# Designing a minibinder against a polar face of phosphoglycerate mutase

A protein surface rich in charged and polar groups is already well served by water. A binder has to replace the hydrogen bonds it displaces while finding enough nonpolar surface to bury. That was the problem posed by this site on a phosphoglycerate mutase from the fungal family Physalacriaceae.

Target sequence: MIAARIYLVRHGETDANRQEIVQGQLDTYLNKSGIEQAALVSEALQKIPFDEGYSSDLSRASKTAEMILKNHPRVQLCEQSGLRERHLGRLQGQTHAQKRAFGDINSDPTAEKSDAFVKRSLSWWDNSIRHHLETLPDKATPYHILVVSHGGFISTLIKNLAAKKRVVKAVNVDDWRCYNCSVSIIDIRKDGKAELVQYSDISHLGSRKVVESNADTEDK

Starting binder, 65 residues: VLRVKVPAKEFAIGRKVLRAYLKANGIELTPAEQFALLVETFPEYGFSDPEAFERGVRRLLRRRR

Structure prediction before any mutation:
């Protein structure tokens, strides 16, 4: 019995994504392809009876969420800075190659430490999902929750939930690449067990080319 | 669509306060309605003053009738 289904969506493409430029917490905007991707994911999710909508407060994420929620006019958007991408300090605005040449991002005092980023992602999950669901009344149909965030946030959250055995992987995930406007789904059962049932799905984009790299994440 | 910036911890507090208020007053709202009410209440009333929050909730519920 499913208590809730959590839809984790990465924002649409930006020019920085296409140019392999580090964005982090810079407030960049969807490009033309990103708008088209957001329209396609909006269509793919239009029949989901969303109860709640969250996004990062960065424009690329909130705009993607806004486009999805146009089909759900009774669902308001709650923007949260806790859903932001990792702050990448002085590397923000530089190329992926420059980031790789820098080396250990944790040595940059202007950047968010990797353990702080993990802690922020898990704290968001605990406060907005786990604690929240524990206090909701039981109902016959699942709660549906939209969450629009960033590639590094989504992969970091899910990897760490899986490593801590707080989410069981029902799908084989060998490549943690999180594509623009991809949809990942976590099912939470009424007994509290959580299951990753979909990761970085882009079937709604059809044959469109997608940006394969993400300058905001570690190379793997 | 109304967009409201709320830290996750404050939003969790607001949910607890709203749920207690609804239960105490015998008011039934769907989860989506509760979520919408929280998002609509926060900008003017916040969640740090329970009496102000409850006044905001009461005002918004009256408008929905």
């Amino acid at each position: 019995m499913i208590a809730a289904r959590i839809y984790l969506v990465r924002h649409g493409e930006t020019d920085a994504n296409r140019q392999e430029i580090v964005q982090g917490q810079l407030d960049t905007y969807l490009n033309k392809s990103g708008i088209e991707q957001a329209a396609l994911v909006s269509e793919a999710l239009q029949k989901i009876p969303f109860d709640e909508g969250y996004s990062s407060d960065l424009s690329r994420a909130s705009k993607t969420a806004e486009m999805i929620l146009k089909n759900h006019p009774r669902v308001q958007l709650c923007e949260q800075s806790g859903l932001r991408e990792r702050h990448l300090g002085r590397l923000q605005g530089q190329t992926h190659a420059q980031k790789r040449a820098f080396g250990d991002i944790n040595s940059d005092p202007t950047a968010e430490k990797s353990d702080a980023f993990v802690k922020r992602s898990l704290s968001w999950w605990d406060n907005s999902i786990r604690h929240h669901l524990e206090t909701l009344p039981d109902k016959a149909t699942p709660y549906h929750i939209l969450v629009v965030s960033h590639g590094g946030f989504i992969s970091t959250l899910i990897k760490n939930l899986a490593a801590k055995k707080r989410v069981v992987k029902a799908v084989n995930v060998d490549d943690w690449r999180c594509y623009n406007c991809s949809v990942s789904i976590i099912d939470i059962r009424k007994d509290g067990k959580a299951e990753l049932v979909q990761y970085s799905d882009i079937s709604h984009l059809g044959s469109r080319k997608v940006v394969e790299s993400n300058a905001d994440t570690e190379d793997k | 669509v109304l967009r409201v910036k709320v830290p996750a911890k404050e939003f969790a507090i607001g949910r607890k306060v709203l749920r207690a208020y609804l239960k105490a007053n015998g008011i039934e709202l769907t989860p989506a309605e509760q979520f919408a009410l929280l998002v609509e209440t926060f900008p003017e009333y916040g969640f740090s003053d329970p009496e102000a929050f409850e006044r905001g909730v009461r005002r918004l519920l009256r408008r929905r009738r």

All structures and outcomes here are computed predictions, with no affinity measurements behind them. A script chose the mutations, and each trial was built on and compared with the best design so far, the template. The starting binder could not be placed on the target with confidence.

## The binder's N-terminus and helices

Trial 1 made F11→H in the binder's first helix and was predicted to be damaging. Histidine is smaller and more polar than phenylalanine, but neither version docked reliably, so no contact could account for the decline.

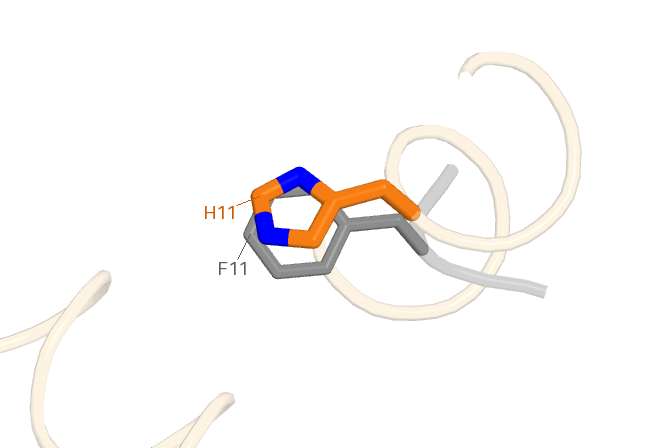
F11→H, with the old binder laid onto the new pose and no target residue near enough to draw; close-ups show old side chains in gray, new ones in orange and target residues in blue. Throughout, dashed lines are the polar contacts of just the one model drawn; the text goes by what most predictions agree on, which may be fewer bonds.

Trial 2 combined V1→Y and P7→Q, both in loops near the binder's N-terminus, and the pair was predicted to be damaging. It added an aromatic ring and removed a backbone constraint, yet the placement stayed uncertain.

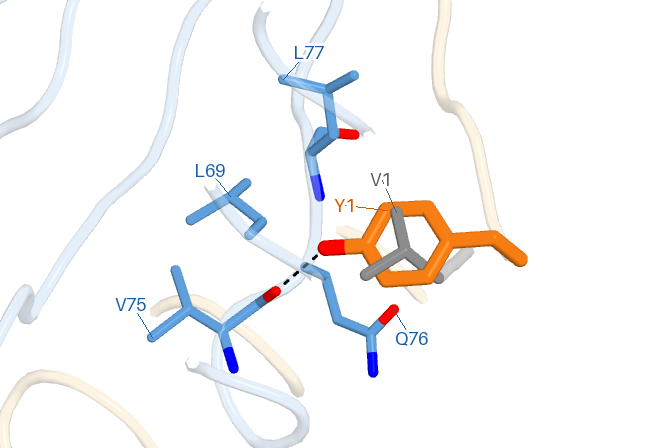
V1→Y with target L69, V75, Q76 and L77.

In trial 3, F35→L in the second helix was also predicted to be damaging. Leucine kept the hydrophobic character but gave up the flat ring. With no trustworthy pose, this only hinted that shape mattered here.

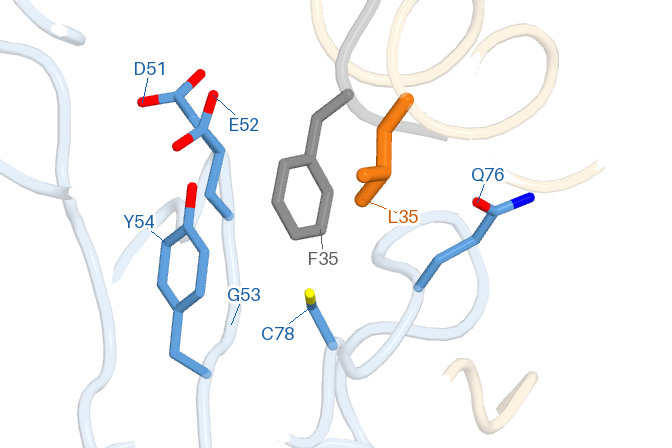
F35→L with target D51, E52, G53, Y54, Q76 and C78.

Trial 4 paired F11→Y with P31→V, one in each helix, and the predicted effect was damaging. The added hydroxyl and the lost proline could not be judged separately in an unresolved complex. The starting sequence remained the template.

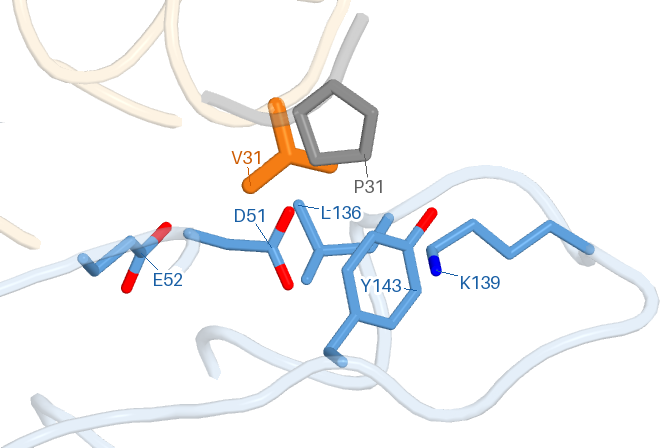
P31→V with target D51, E52, L136, K139 and Y143.

Trial 5 brought L2→V and P7→D, which together were predicted to be advantageous. A credible pose emerged. Binder V2 rested against target Q76 and hydrogen-bonded, backbone to backbone, with target L77, while binder D7 only grazed target Q80. Valine favors extended backbones, and removing proline frees the chain, so either might have helped the binder lie along the target's strand. Both were carried forward.

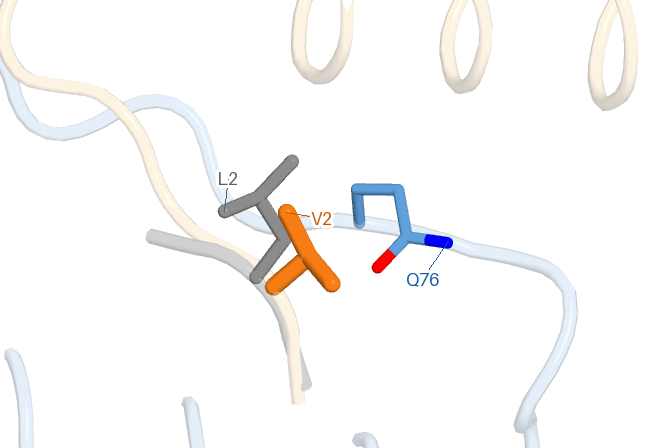
L2→V with target Q76.

## The face of the target's sheet

Trial 6 made F35→A and A36→D, a combination predicted to be severely damaging. In the template, the binder's F35 ring lay across target E52, G53, Y54 and C78, and binder A36 brushed target R74 and Q76. The variant no longer docked convincingly. Glycine leaves room for a ring that alanine cannot fill, though the new carboxylate may have contributed.

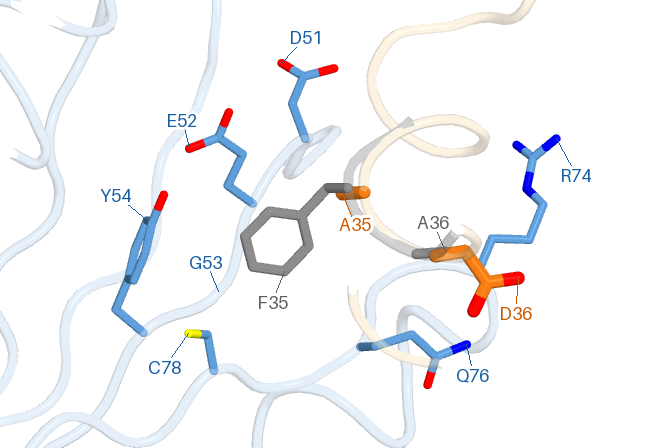
F35→A and A36→D, laid onto the earlier design's pose, with target D51, E52, G53, Y54, R74, Q76 and C78.

The milder substitutions of trial 7, F35→L and A36→S, were still predicted to be severely damaging. The pose again became unreliable. Alongside trial 3, this suggested that leucine was a poor substitute for an aromatic ring over the target's sheet, although serine's share was unknown.

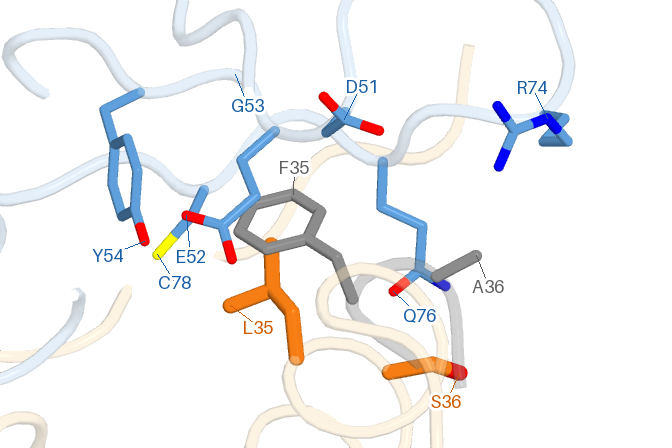
F35→L and A36→S with target D51, E52, G53, Y54, R74, Q76 and C78.

For trial 8, F11→E with A32→F, the prediction was strongly damaging. Binder F11 had covered target Y54 and C78, and binder A32 had sat against target D51; afterwards no dependable pose remained. Each swap looked mismatched, putting charge on a nonpolar patch and a bulky hydrophobe beside a carboxylate.

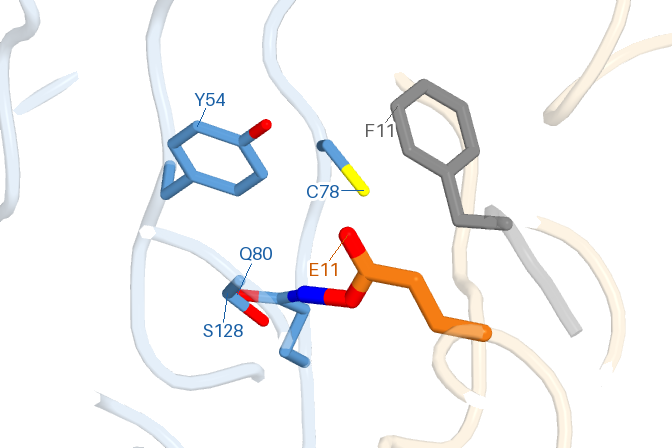
F11→E with target Y54, C78, Q80 and S128.

## The acidic groups flanking the sheet

Trial 9 introduced R3→Y and K9→E and was predicted to be highly damaging. On the binder's strand, R3 had formed salt bridges with target E66 and E79, hydrogen-bonded to S62 and leaned on L77. Binder K9, in the first helix, had only skimmed target N127. Docking became uncertain, perhaps because the mutations removed positive charge and added negative charge near an acidic surface.

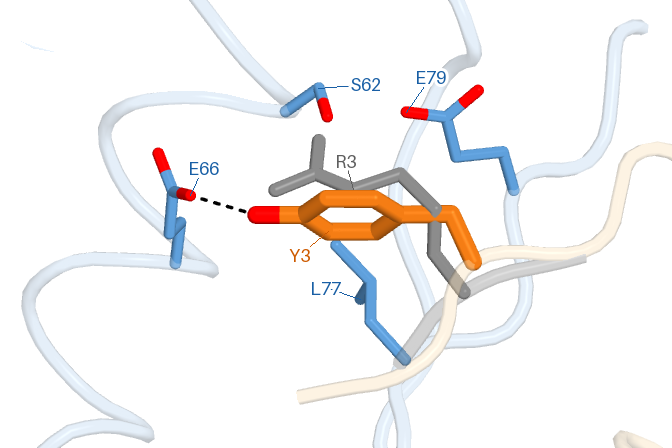
R3→Y with target S62, E66, L77 and E79.

In trial 10, R3→N and K5→Y were likewise predicted to be highly damaging. Besides giving up the arginine, the binder lost K5, which had lain along target D57 and E79 and formed a salt bridge with D57, despite the nearby positive charge of target R84. No secure pose survived. Neutralizing both strand positions plausibly left those acids without partners.

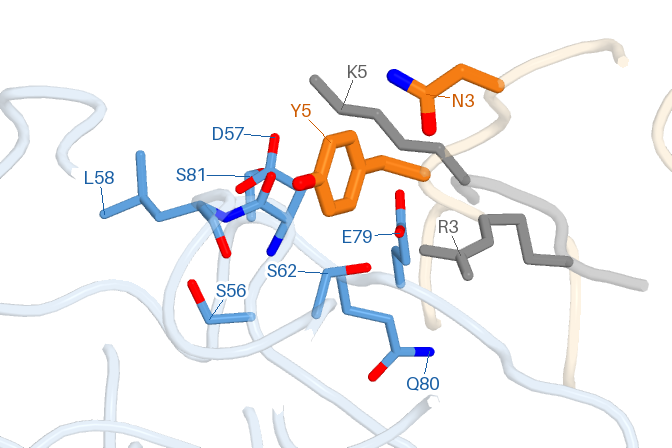
R3→N and K5→Y, laid onto the earlier design's pose, with target S56, D57, L58, S62, E79, Q80 and S81.

Trial 11 made A32→R alone, and it was predicted to be advantageous. Where alanine had simply touched target D51, arginine added a salt bridge to it and hydrogen bonds to the backbone of target P49 and F50. A guanidinium group suits a loop offering both a carboxylate and carbonyl oxygens, and this apparently outweighed the like charge of target R74. The binder with R32 became the template.

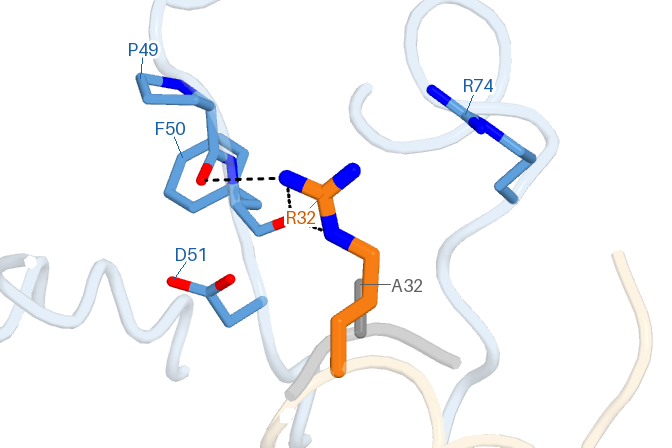
A32→R with target P49, F50, D51 and R74.

## The edge strand and the rim of the interface

Trial 12 combined V1→S with E40→I, and the pair was predicted to be very damaging. Binder V1 had nestled against target E66, L69 and Q76, whereas serine made only glancing contact with L69, H72, P73 and V75. In the second helix, E40 had hydrogen-bonded to target Q76, and isoleucine found no lasting partner. Binder R3 also lost its bond to target S62, and binder F35 its contact with Q76. Nonpolar packing and a polar bond thus went together, and either could have mattered.

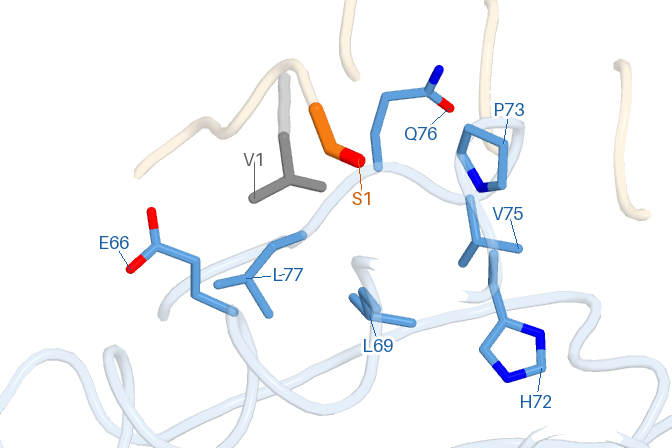
V1→S with target E66, L69, H72, P73, V75, Q76 and L77.

Trial 13 made P43→K in the second helix and S48→A in a loop, and was predicted to be strongly advantageous. Neither position touched the target consistently, before or after. Elsewhere, binder R19 gained a hydrogen bond to the backbone of target H132, binder P31 settled against target D51 and K139, and binder F35 left target C78. Removing a helical proline may have let the helices seat differently, but direct contacts did not explain the gain. Both mutations entered the template.

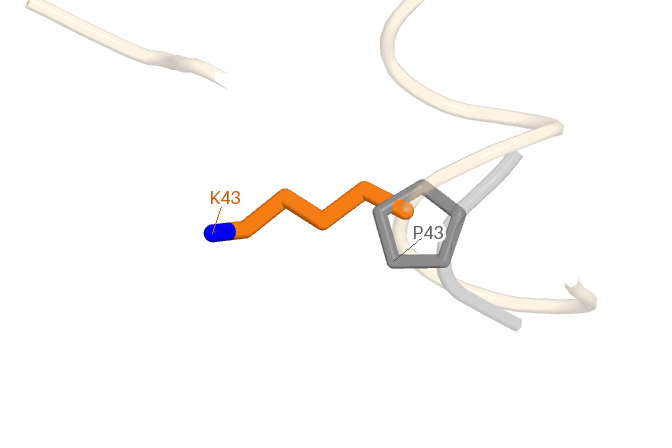
P43→K, with no target residue near enough to draw.

In trial 14, V2→Y with R3→M was predicted to be tolerated, with essentially no change. Tyrosine kept valine's contact with target Q76 and its backbone bond to L77. Methionine gave up the salt bridges but still lay along target E66, L77 and E79. The charge at binder position 3 was therefore dispensable in this setting, and a long, flexible chain may have sufficed where tyrosine and asparagine had fared poorly in other pairings. The template stayed as it was.

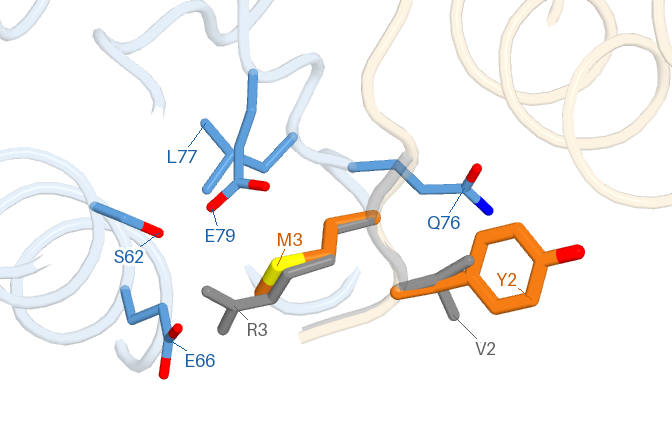
V2→Y and R3→M with target S62, E66, Q76, L77 and E79.

Trial 15, R15→L with P31→A, was predicted to be severely damaging. In the first helix, R15 had formed a salt bridge with target E52, hydrogen-bonded to Y54 and rested on H132; leucine kept only the last. Binder P31 had fitted against target D51, K139 and Y143, but alanine reached only Y143. Binder R19 picked up target T135, while binder V1 lost target E66 and binder V6 its bond to target Q80. The lost polar network was a plausible cause, as was the smaller residue at 31.

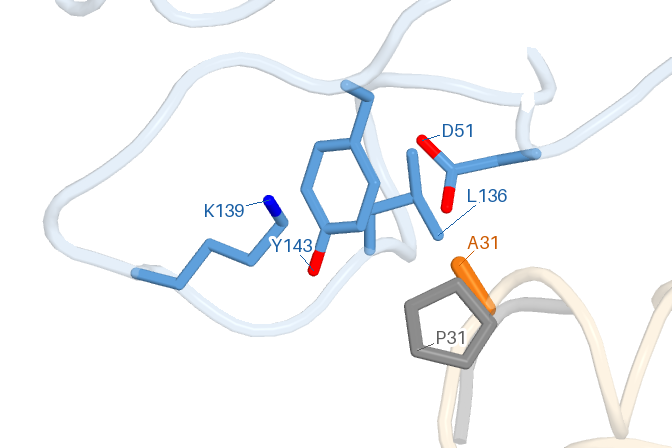
P31→A with target D51, L136, K139 and Y143.

The single mutation of trial 16, V2→E, was predicted to be tolerated, neither helping nor hurting appreciably. Glutamate preserved the contact with target Q76 and the backbone bond to L77, although binder A36 and E40 lost their hold on Q76. With valine, tyrosine and glutamate performing alike, position 2 seemed to work mainly through its backbone. The template kept V2.

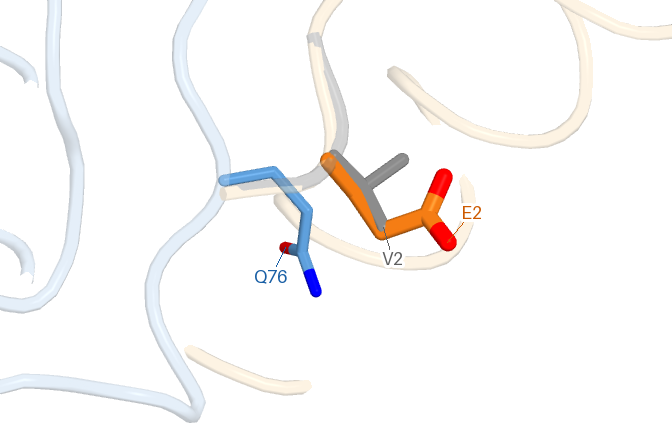
V2→E with target Q76.

Trial 17 joined V4→N to P31→F, with a predicted outcome that was heavily damaging. Binder V4 had paired its backbone with target L77 and E79 and leaned on C78; asparagine, a poorer strand former, held none of this. Binder V1 and V2 also lost packing, though V6 moved onto target C78. Phenylalanine at 31 kept target D51 and Y143 and traded K139 for E52, H132 and L136. That wider reach did not compensate, and the ring may even have helped displace the strand.

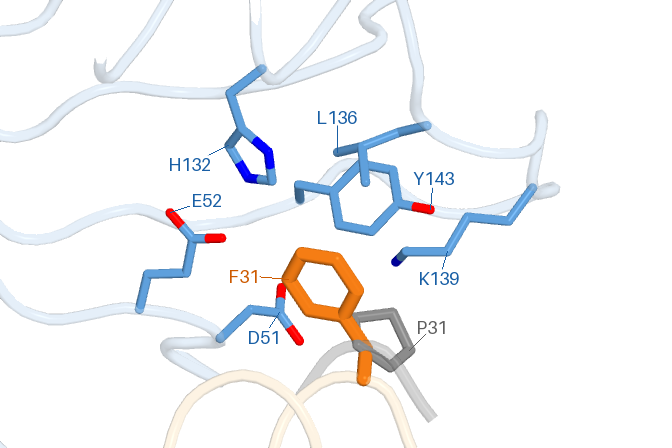
P31→F with target D51, E52, H132, L136, K139 and Y143.

Trial 18 made K5→M and F35→L, which were predicted to be severely damaging. The template's K5 had a salt bridge to target D57, and its F35 spanned target E52, G53, Y54 and Q76. The variant could not be positioned reliably. Every design carrying leucine at 35 had fared poorly, so the lysine's own importance remained uncertain.

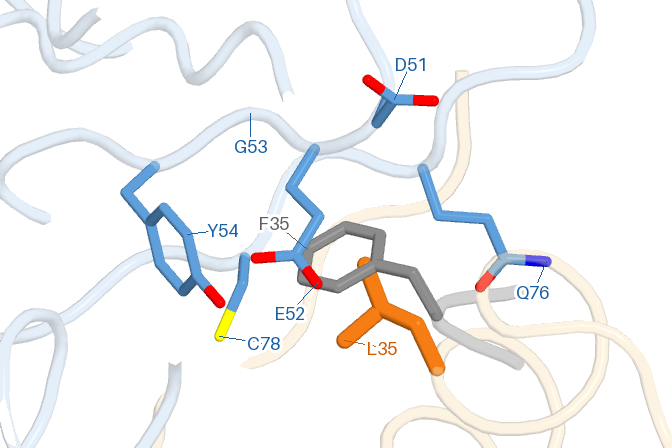
F35→L with target D51, E52, G53, Y54, Q76 and C78.

## The whole interface

The best design came from trial 13 and carried L2→V, P7→D, A32→R, P43→K and S48→A. It had a confidently modelled interface and was predicted to be far better than the start.

Final binder: VVRVKVDAKEFAIGRKVLRAYLKANGIELTPREQFALLVETFKEYGFADPEAFERGVRRLLRRRR

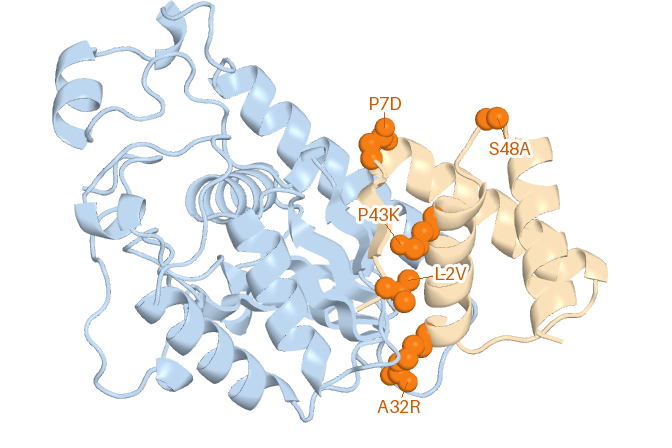
The final complex, with the target in pale blue, the binder in pale orange and side chains that differ from the start as orange spheres.

The predictions favored a binder that extended the target's sheet, with binder residues 2, 4 and 6 pairing their backbones with target L77 and E79. Position 2 accepted varied side chains, while the preferred designs kept valine at 1 and 4. Position 3 took arginine or methionine, both long and flexible, and K5 offered a positive charge to target D57.

On the binder's helices, the predictions favored phenylalanine at 11 and 35 over the patch around target Y54, with compact P31 against target Y143. Arginines served the polar rim: R15 at target E52 and Y54, R19 at H132 and T135, and R32 at D51 and the adjoining backbone. Binder A36, V39 and E40 surrounded target Q76. Away from the target, K43 and A48 were favored as a pair.

The clearest things to avoid were replacing either phenylalanine and stripping several positive charges from the binder. Small polar residues at 1 or 4, leucine at 15 and departures from proline at 31 also looked unfavorable, though each was tested only alongside another mutation.